The target is a putative endonuclease from bacteria, possibly a single domain of it, and the binder is a nanobody.

Target sequence: MERSYYVYLLANANNRVLYTGVTNNLKRRLFEHKRGLVEGFTKKYRVHKLVYFEETNDVNTAIAREKEIKGWIRAKKNALVEKENSGWSDLSKGWEVDSSLPEK

Starting nanobody: EVQLVESGGGLVQPGGSLTLSCAASGFTVSKALMAWYRQAPGKKRELVAGIMSSGLPYYDDSVKGRFTISRDNAKNSVYLQMNSLRAEDTAVYYCARREIIPSGEDEYVWGQGTLVTVSS

Co-folded model of the target and the binder:
């Protein structure tokens, strides 16, 4: 069974605040962020717009990459986003609630 | 050998529709991040839409609501349905497999492209 891992960046509405994360289920993780189900920074500062992600099948690559990106100065993070997403579009627009998510 | 072959481009009037196809060989599209890019004359190649290995699509804001990316795993093919076409959609459209290698660099496999012209 081959698994996918994602390193991602979230921005707030005006793109001034960035958050770096890693997950094995990007759709679910974005849903959790947008619904405020993740305590801490992104909930507090409403950082929910998916502006960048990377996909790999190697968990160690994903973990190392997240740590690397977290250490970058803001200009380098901006350059990464703008390489393919110069408009800072929310790449997760249209991702509805995954019907496989547990109900309360 | 990994190959991507685009087809379906052509001349269409504003407001019209086209479906682009990308047939892949040498790898399984459902295990890769597949995307469509476009390049207008004198401009750099830009993202249009992509589909993750999971099947989850994403779009540039300029095409959201008008374009739909999809995948047919049985045919090992990726499609771009383009509706409500505008003159600014005129470009050569490229299918690509996108991969981030451990060094953090992008690697792409590109098709040869298919021309879409939107003109009255």
């Amino acid at each position: 069974m081959e698994r996918s891992y994602y390193v991602y960046l979230l921005a707030n509405a005006n793109n001034r605040v960035l958050y770096t994360g890693v997950t094995n289920n990007l759709k679910r993780r974005l849903f959790e962020h947008k619904r405020g189900l993740v305590e801490g920074f992104t909930k507090k500062y409403r950082v929910h717009k998916l502006v960048y992600f990377e996909e790999t099948n190697d968990v160690n690559t994903a973990i190392a990459r997240e740590k690397e990106i977290k250490g970058w100065i803001r200009a380098k993070k901006n350059a990464l986003v703008e390489k393919e997403n110069s408009g800072w579009s929310d790449l997760s627009k249209g991702w509805e609630v995954d019907s496989s998510l547990p109900e309360k | 050998e990994v190959q991507l072959v685009e087809s379906g481009g052509g001349l269409v009037q504003p407001g019209g529709s086209l479906t682009l196809s990308c047939a892949a060989s040498g790898f399984t599209v459902s295990k890769a991040l597949m995307a469509w890019y476009r390049q207008a004359p004198g401009k750099k190649r830009e993202l249009v839409a992509g589909i993750m290995s999971s099947g989850l699509p994403y779009y540039d804001d300029s095409v959201k609501g008008r374009f739909t990316i999809s995948r047919d795993n049985a045919k090992n093919s990726v499609y771009l349905q383009m509706n409500s076409l505008r003159a600014e959609d005129t470009a050569v459209y490229y299918c690509a497999r996108r991969e981030i290698i451990p060094s953090g660099e992008d690697e792409y496999v590109w098709g040869q492209g298919t021309l879409v012209t939107v003109s009255s």

The site centres on the target's strand residues Y6, V7 and Y52 to T56, where aromatic rings lie beside the acidic E54 and E55. Helices add K27, T61, R65 and E84, and loops add S89, L91, K93 and W95. Numbering runs sequentially along each chain, without an antibody scheme.

All structures and effects on binding are a prediction model's presumably reasonable guesses, not measurements. Each mutant is built on the baseline, the best design so far, and compared with it.

The first mutant is K31R/S54D. In the starting nanobody, K31 of CDR1 grazes target E2, and S54 of CDR2 just reaches target Y6. Predicted binding is much weaker. The mutant has no reliable placement on the target, so its contacts cannot explain the loss. One possibility is that the new aspartate sits too near target E55.

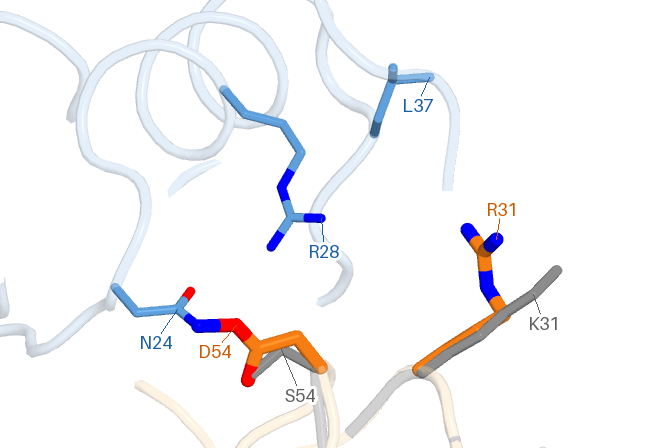
K31R/S54D with target N24, R28 and L37, the old binder overlaid on the new pose; old side chains are gray, new ones orange and target residues blue. The close-ups each come from a single predicted structure, whose polar contacts are dashed; a bond that most other predictions lack is treated as absent in the text.

L33T/M52L changes two hydrophobic residues. L33 in CDR1 rests on target F53 and E55, while M52 in CDR2 lies against target Y6, L26, F53 and W95. The pair is predicted to bind worse, and the complex is uncertain. Shorter side chains may cover the aromatic patch less well, though neither edit can be singled out.

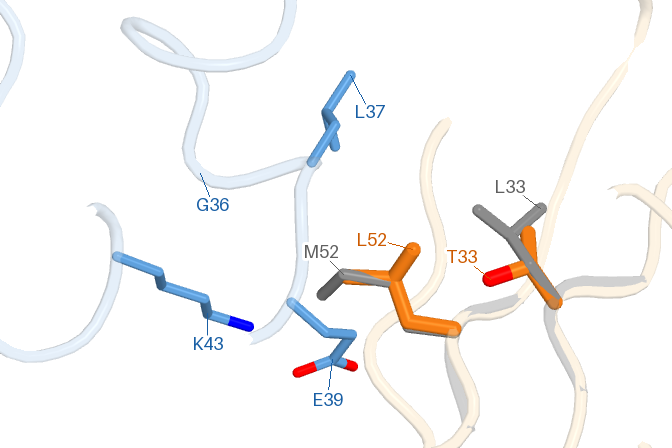
L33T/M52L, shown with target G36, L37, E39 and K43.

K31S/I101T/D106V spans CDR1 and CDR3. Binder K31 brushes target E2, I101 has no stable partner, and D106 forms a salt bridge with target K83 while lying near the like charge of target E84. Computed binding goes up, and all three edits enter the baseline. S31 makes no lasting contact, T101 grazes target T61, and V106 packs against target E54. In the framework, K44 gains a hydrogen bond to the backbone of target E82, and L47 gains packing and a backbone hydrogen bond with target E84. Removing a carboxylate from this acidic neighbourhood may be worth more than the salt bridge.

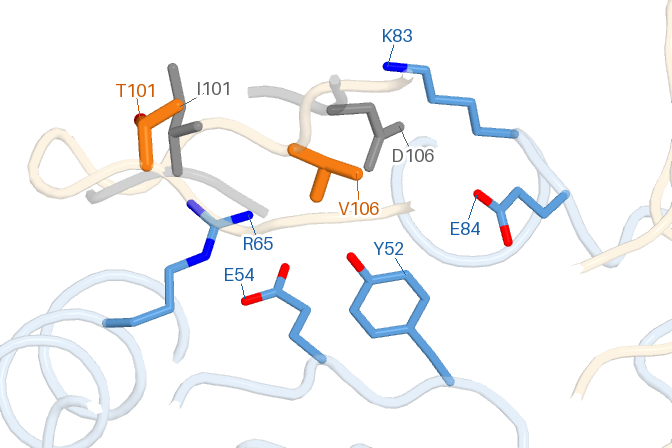
D106V and I101T with target Y52, E54, R65, K83 and E84.

Next comes L56Y/I100N. L56 in CDR2 leans on target K27 and W95, and I100 in CDR3 covers target E54, T56 and T61. These edits are expected to reduce affinity sharply. No dependable pose emerges. A polar amide could forfeit the packing at 100, or the larger ring could crowd position 56.

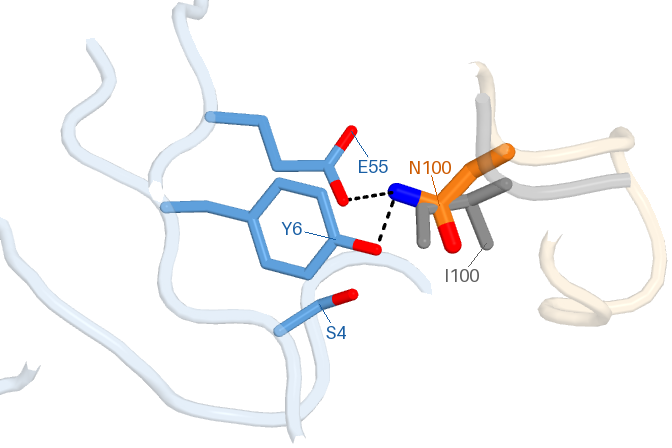
I100N, drawn with target S4, Y6 and E55.

S53D replaces a CDR2 serine that hydrogen-bonds to target S4 and E55, also reaching E55 through its backbone. This mutant is predicted to bind far worse, with no trustworthy docking. Aspartate probably fails because it exchanges a hydrogen-bond donor for a negative charge directly beside a glutamate.

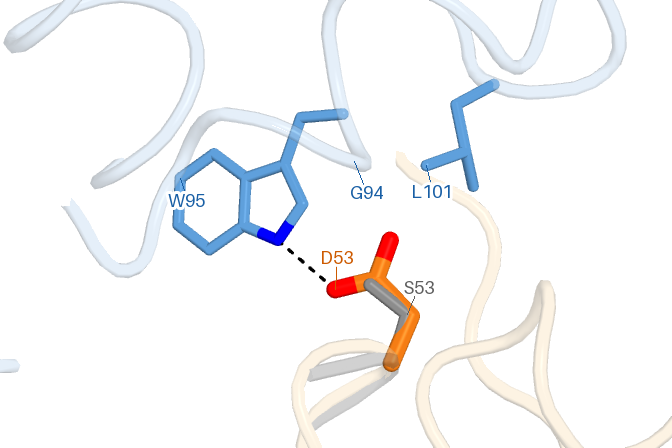
S53D with target G94, W95 and L101.

In L56F/G104A/Y108R, the outgoing L56 contacts target K27 and W95. In CDR3, the G104 backbone hydrogen-bonds to target R65, and Y108 both packs against and hydrogen-bonds to target E84. Computed binding goes down. F56 keeps the leucine's partners, and A104 keeps the backbone bond while adding packing on target A64 and R65. R108 forms a salt bridge with target E84 but also approaches target K83. The hydrogen bonds from binder K44 and L47 disappear, as does the contact of binder Y58 with target L91. Repulsion from the lysine may contribute, but the edits are not separated.

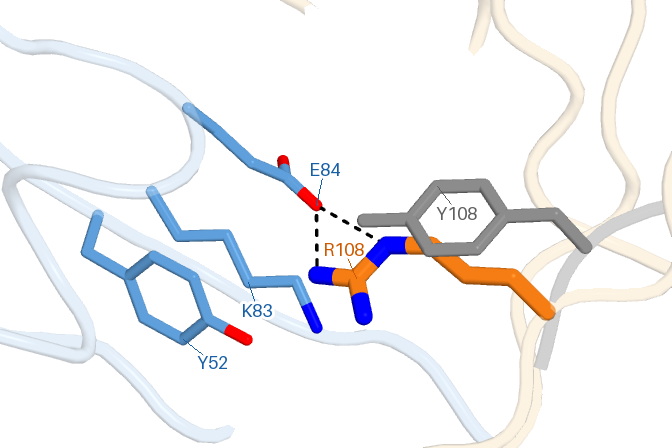
Y108R with target Y52, K83 and E84.

M52V/R98Y/G104S alters CDR2 and CDR3. M52 sits on target Y6, F53 and W95, and the G104 backbone bonds to target R65. R98 forms a salt bridge with target E84 and hydrogen-bonds to target Y52 and the F53 backbone. Predicted binding is far weaker, and the nanobody's position is uncertain. Losing the arginine's polar network is a plausible cause, although the other edits may share the blame.

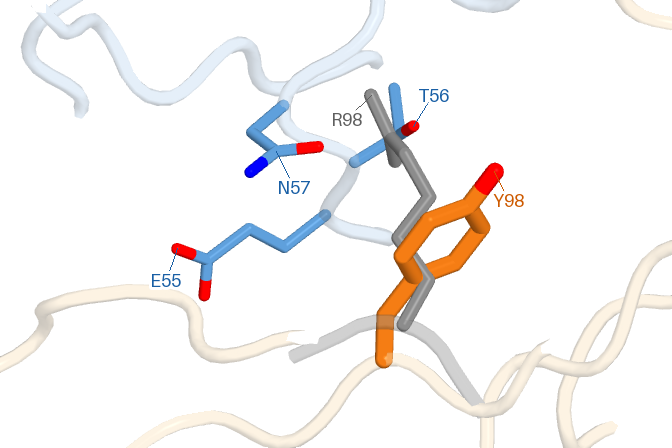
R98Y, shown with target E55, T56 and N57.

P57H edits a CDR2 proline whose backbone hydrogen-bonds to target W95. The change is expected to reduce affinity greatly. There is no credible complex from which to read new contacts. Histidine could make the same backbone bond, so the proline's value may lie in holding the loop in shape.

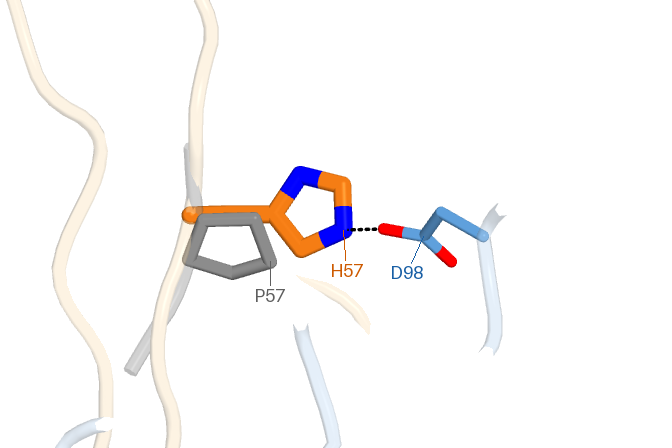
P57H with target D98.

L56W/I100N/G104D replaces the leucine on target K27 and W95, the isoleucine on target E54, T56 and T61, and the glycine bonded to target R65. Computed binding goes down steeply, leaving no convincing pose. I100N now appears in two large losses, which casts suspicion on it, but both also carry an aromatic residue at 56.

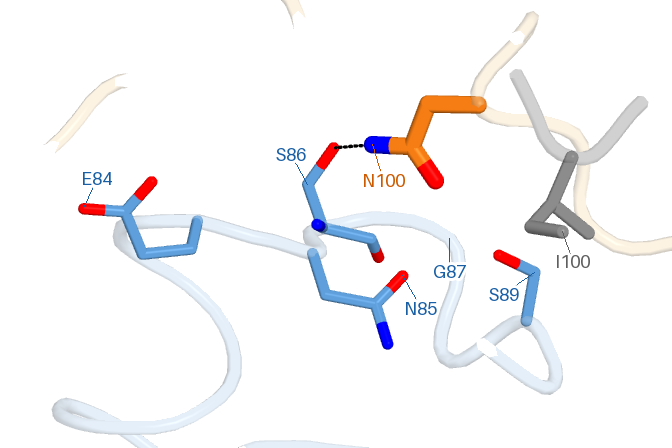
I100N with target E84, N85, S86, G87 and S89.

The mutant M52D/S53T/P102G changes M52, which rests on target Y6, F53 and W95, and S53, which bonds to target S4 and E55. P102 in CDR3 only skims target T61. It is predicted to bind worse, and it docks differently. D52 grazes target V59, T53 has no steady partner, and the G102 backbone hydrogen-bonds to target R29. Burying a charge against aromatic rings is costly and may help displace the original pose.

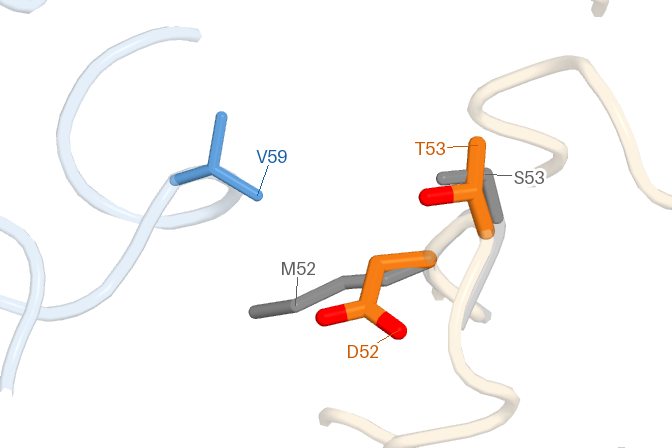
M52D and S53T with target V59.

R98V changes only the arginine that links target Y52, the F53 backbone and E84. Predicted binding is much weaker, and no placement is reliable. Valine lacks the reach, charge and side-chain donors for those interactions, which supports the idea that losing R98 also hurts the mutant containing R98Y.

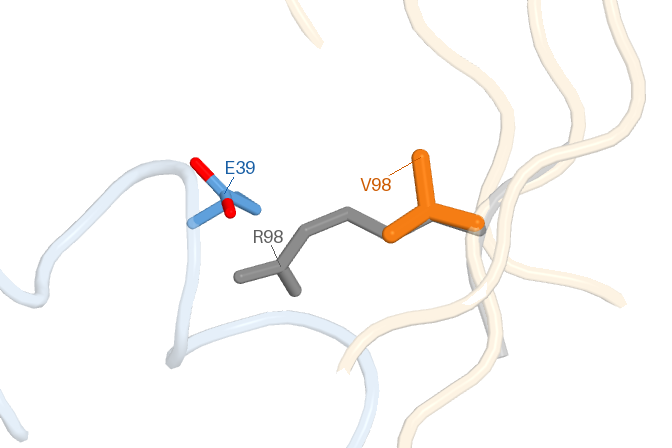
R98V, drawn with target E39.

I100E puts glutamate in place of the isoleucine lying across target E54, T56 and T61. The nanobody is predicted to bind much worse. Its pose is unresolved, but a carboxylate would presumably be repelled by target E54 and be costly to strip of water.

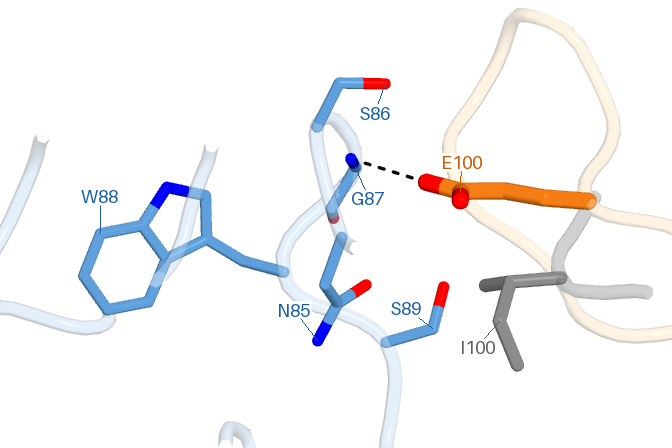
I100E with target N85, S86, G87, W88 and S89.

S31K/V106D restores two starting residues while keeping T101. In the baseline, S31 has no regular contact and V106 touches target E54. Computed binding goes down. K31 again brushes target E2 and D106 regains its salt bridge with target K83, while binder K44 and L47 lose their contacts with target E82 and E84. The earlier gain therefore seems to depend on S31, V106 or both, with valine the likelier contributor given its place in the interface.

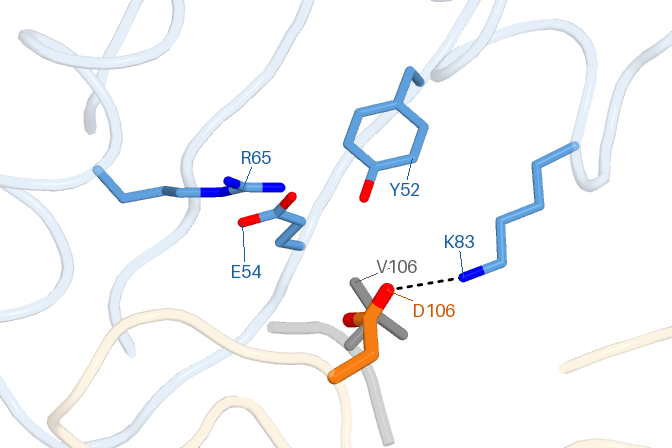
V106D with target Y52, E54, R65 and K83.

M52I/E105R replaces the methionine on target Y6, F53 and W95, along with a CDR3 glutamate that has no persistent contact. Together they are expected to enhance affinity, and both join the baseline. I52 packs against target Y6 and F53 but no longer W95, R105 finds no stable partner, and binder L33 gains a backbone hydrogen bond to target E55. The less flexible isoleucine may suit the rings, or the charge reversal may favor this acidic site from a distance.

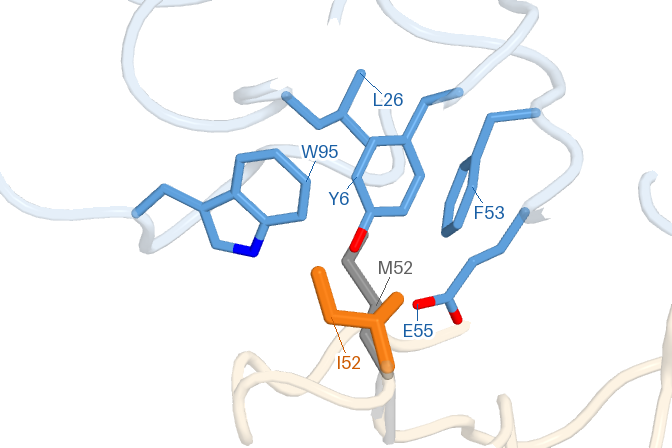
M52I with target Y6, L26, F53, E55 and W95.

I100L moves the branch point of a side chain that now contacts target E54, E55, T56 and T61. Predicted binding is much stronger, and this mutant becomes the baseline. L100 packs against target E54, T56, T61 and R65, and its backbone hydrogen-bonds to target T56 and the E55 backbone. Binder S53 gains a bond to target Y6. In exchange, binder L33 loses its backbone bond to target E55, and binder D61 loses a backbone bond to target S89 and a salt bridge with target K93. Branching farther from the main chain probably lets CDR3 settle against the target strand.

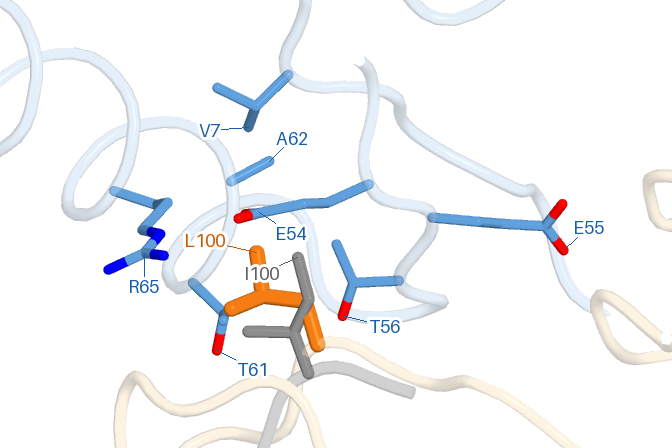
I100L with target V7, E54, E55, T56, T61, A62 and R65.

L56A/L100Q exchanges two leucines, one on target K27 and W95 and the other seated against target E54 to T56, T61 and R65. The pair is expected to reduce affinity substantially. A56 retains its partners, but Q100 touches only target E54 and loses the backbone bonds. This points toward a poor fit for the polar side chain at 100, though alanine may also cost some packing.

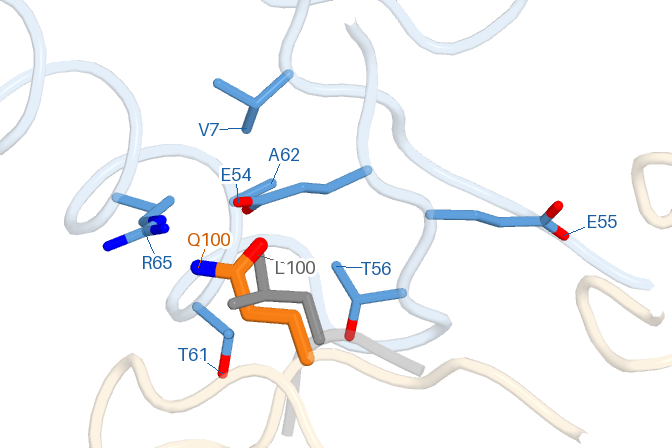
L100Q with target V7, E54, E55, T56, T61, A62 and R65.

The best design overall is K31S/M52I/I100L/I101T/E105R/D106V. It is predicted to bind far better than the starting nanobody, and its interface is modelled with confidence.

Final sequence: EVQLVESGGGLVQPGGSLTLSCAASGFTVSSALMAWYRQAPGKKRELVAGIISSGLPYYDDSVKGRFTISRDNAKNSVYLQMNSLRAEDTAVYYCARRELTPSGRVEYVWGQGTLVTVSS

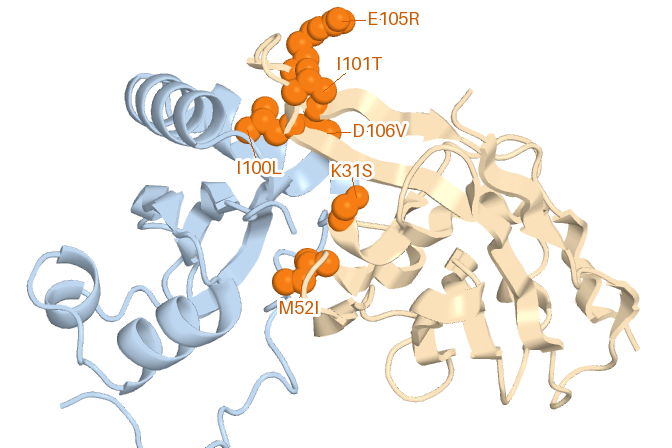
The whole final complex, with the target pale blue, the binder pale orange and side chains that differ from the start as orange spheres.

The predictions favor a binder that combines nonpolar packing on the target's strands with hydrogen-bond donors for its glutamates. Binder position 100 does best with leucine, which allows both packing and backbone bonding along target E54 to T56. Binder L33, I52 and Y58 cover the patch around target F53, while L56 and P57 meet target W95. The polar anchors are the small hydroxyl of binder S53 at target E55 and the long, positive R98 at target E84, joined there by binder Y37 and Y108. Valine appears preferable to aspartate at 106, although that edit, like M52I, is seen only in combination.

The predictions argue most directly against acidic residues at binder 53 or 100, and against giving up R98 or P57. Amides at 100, aspartate at 52 or 54, arginine at 108 and replacements for L56 also deserve caution, though the evidence against them comes only from mutants with several edits.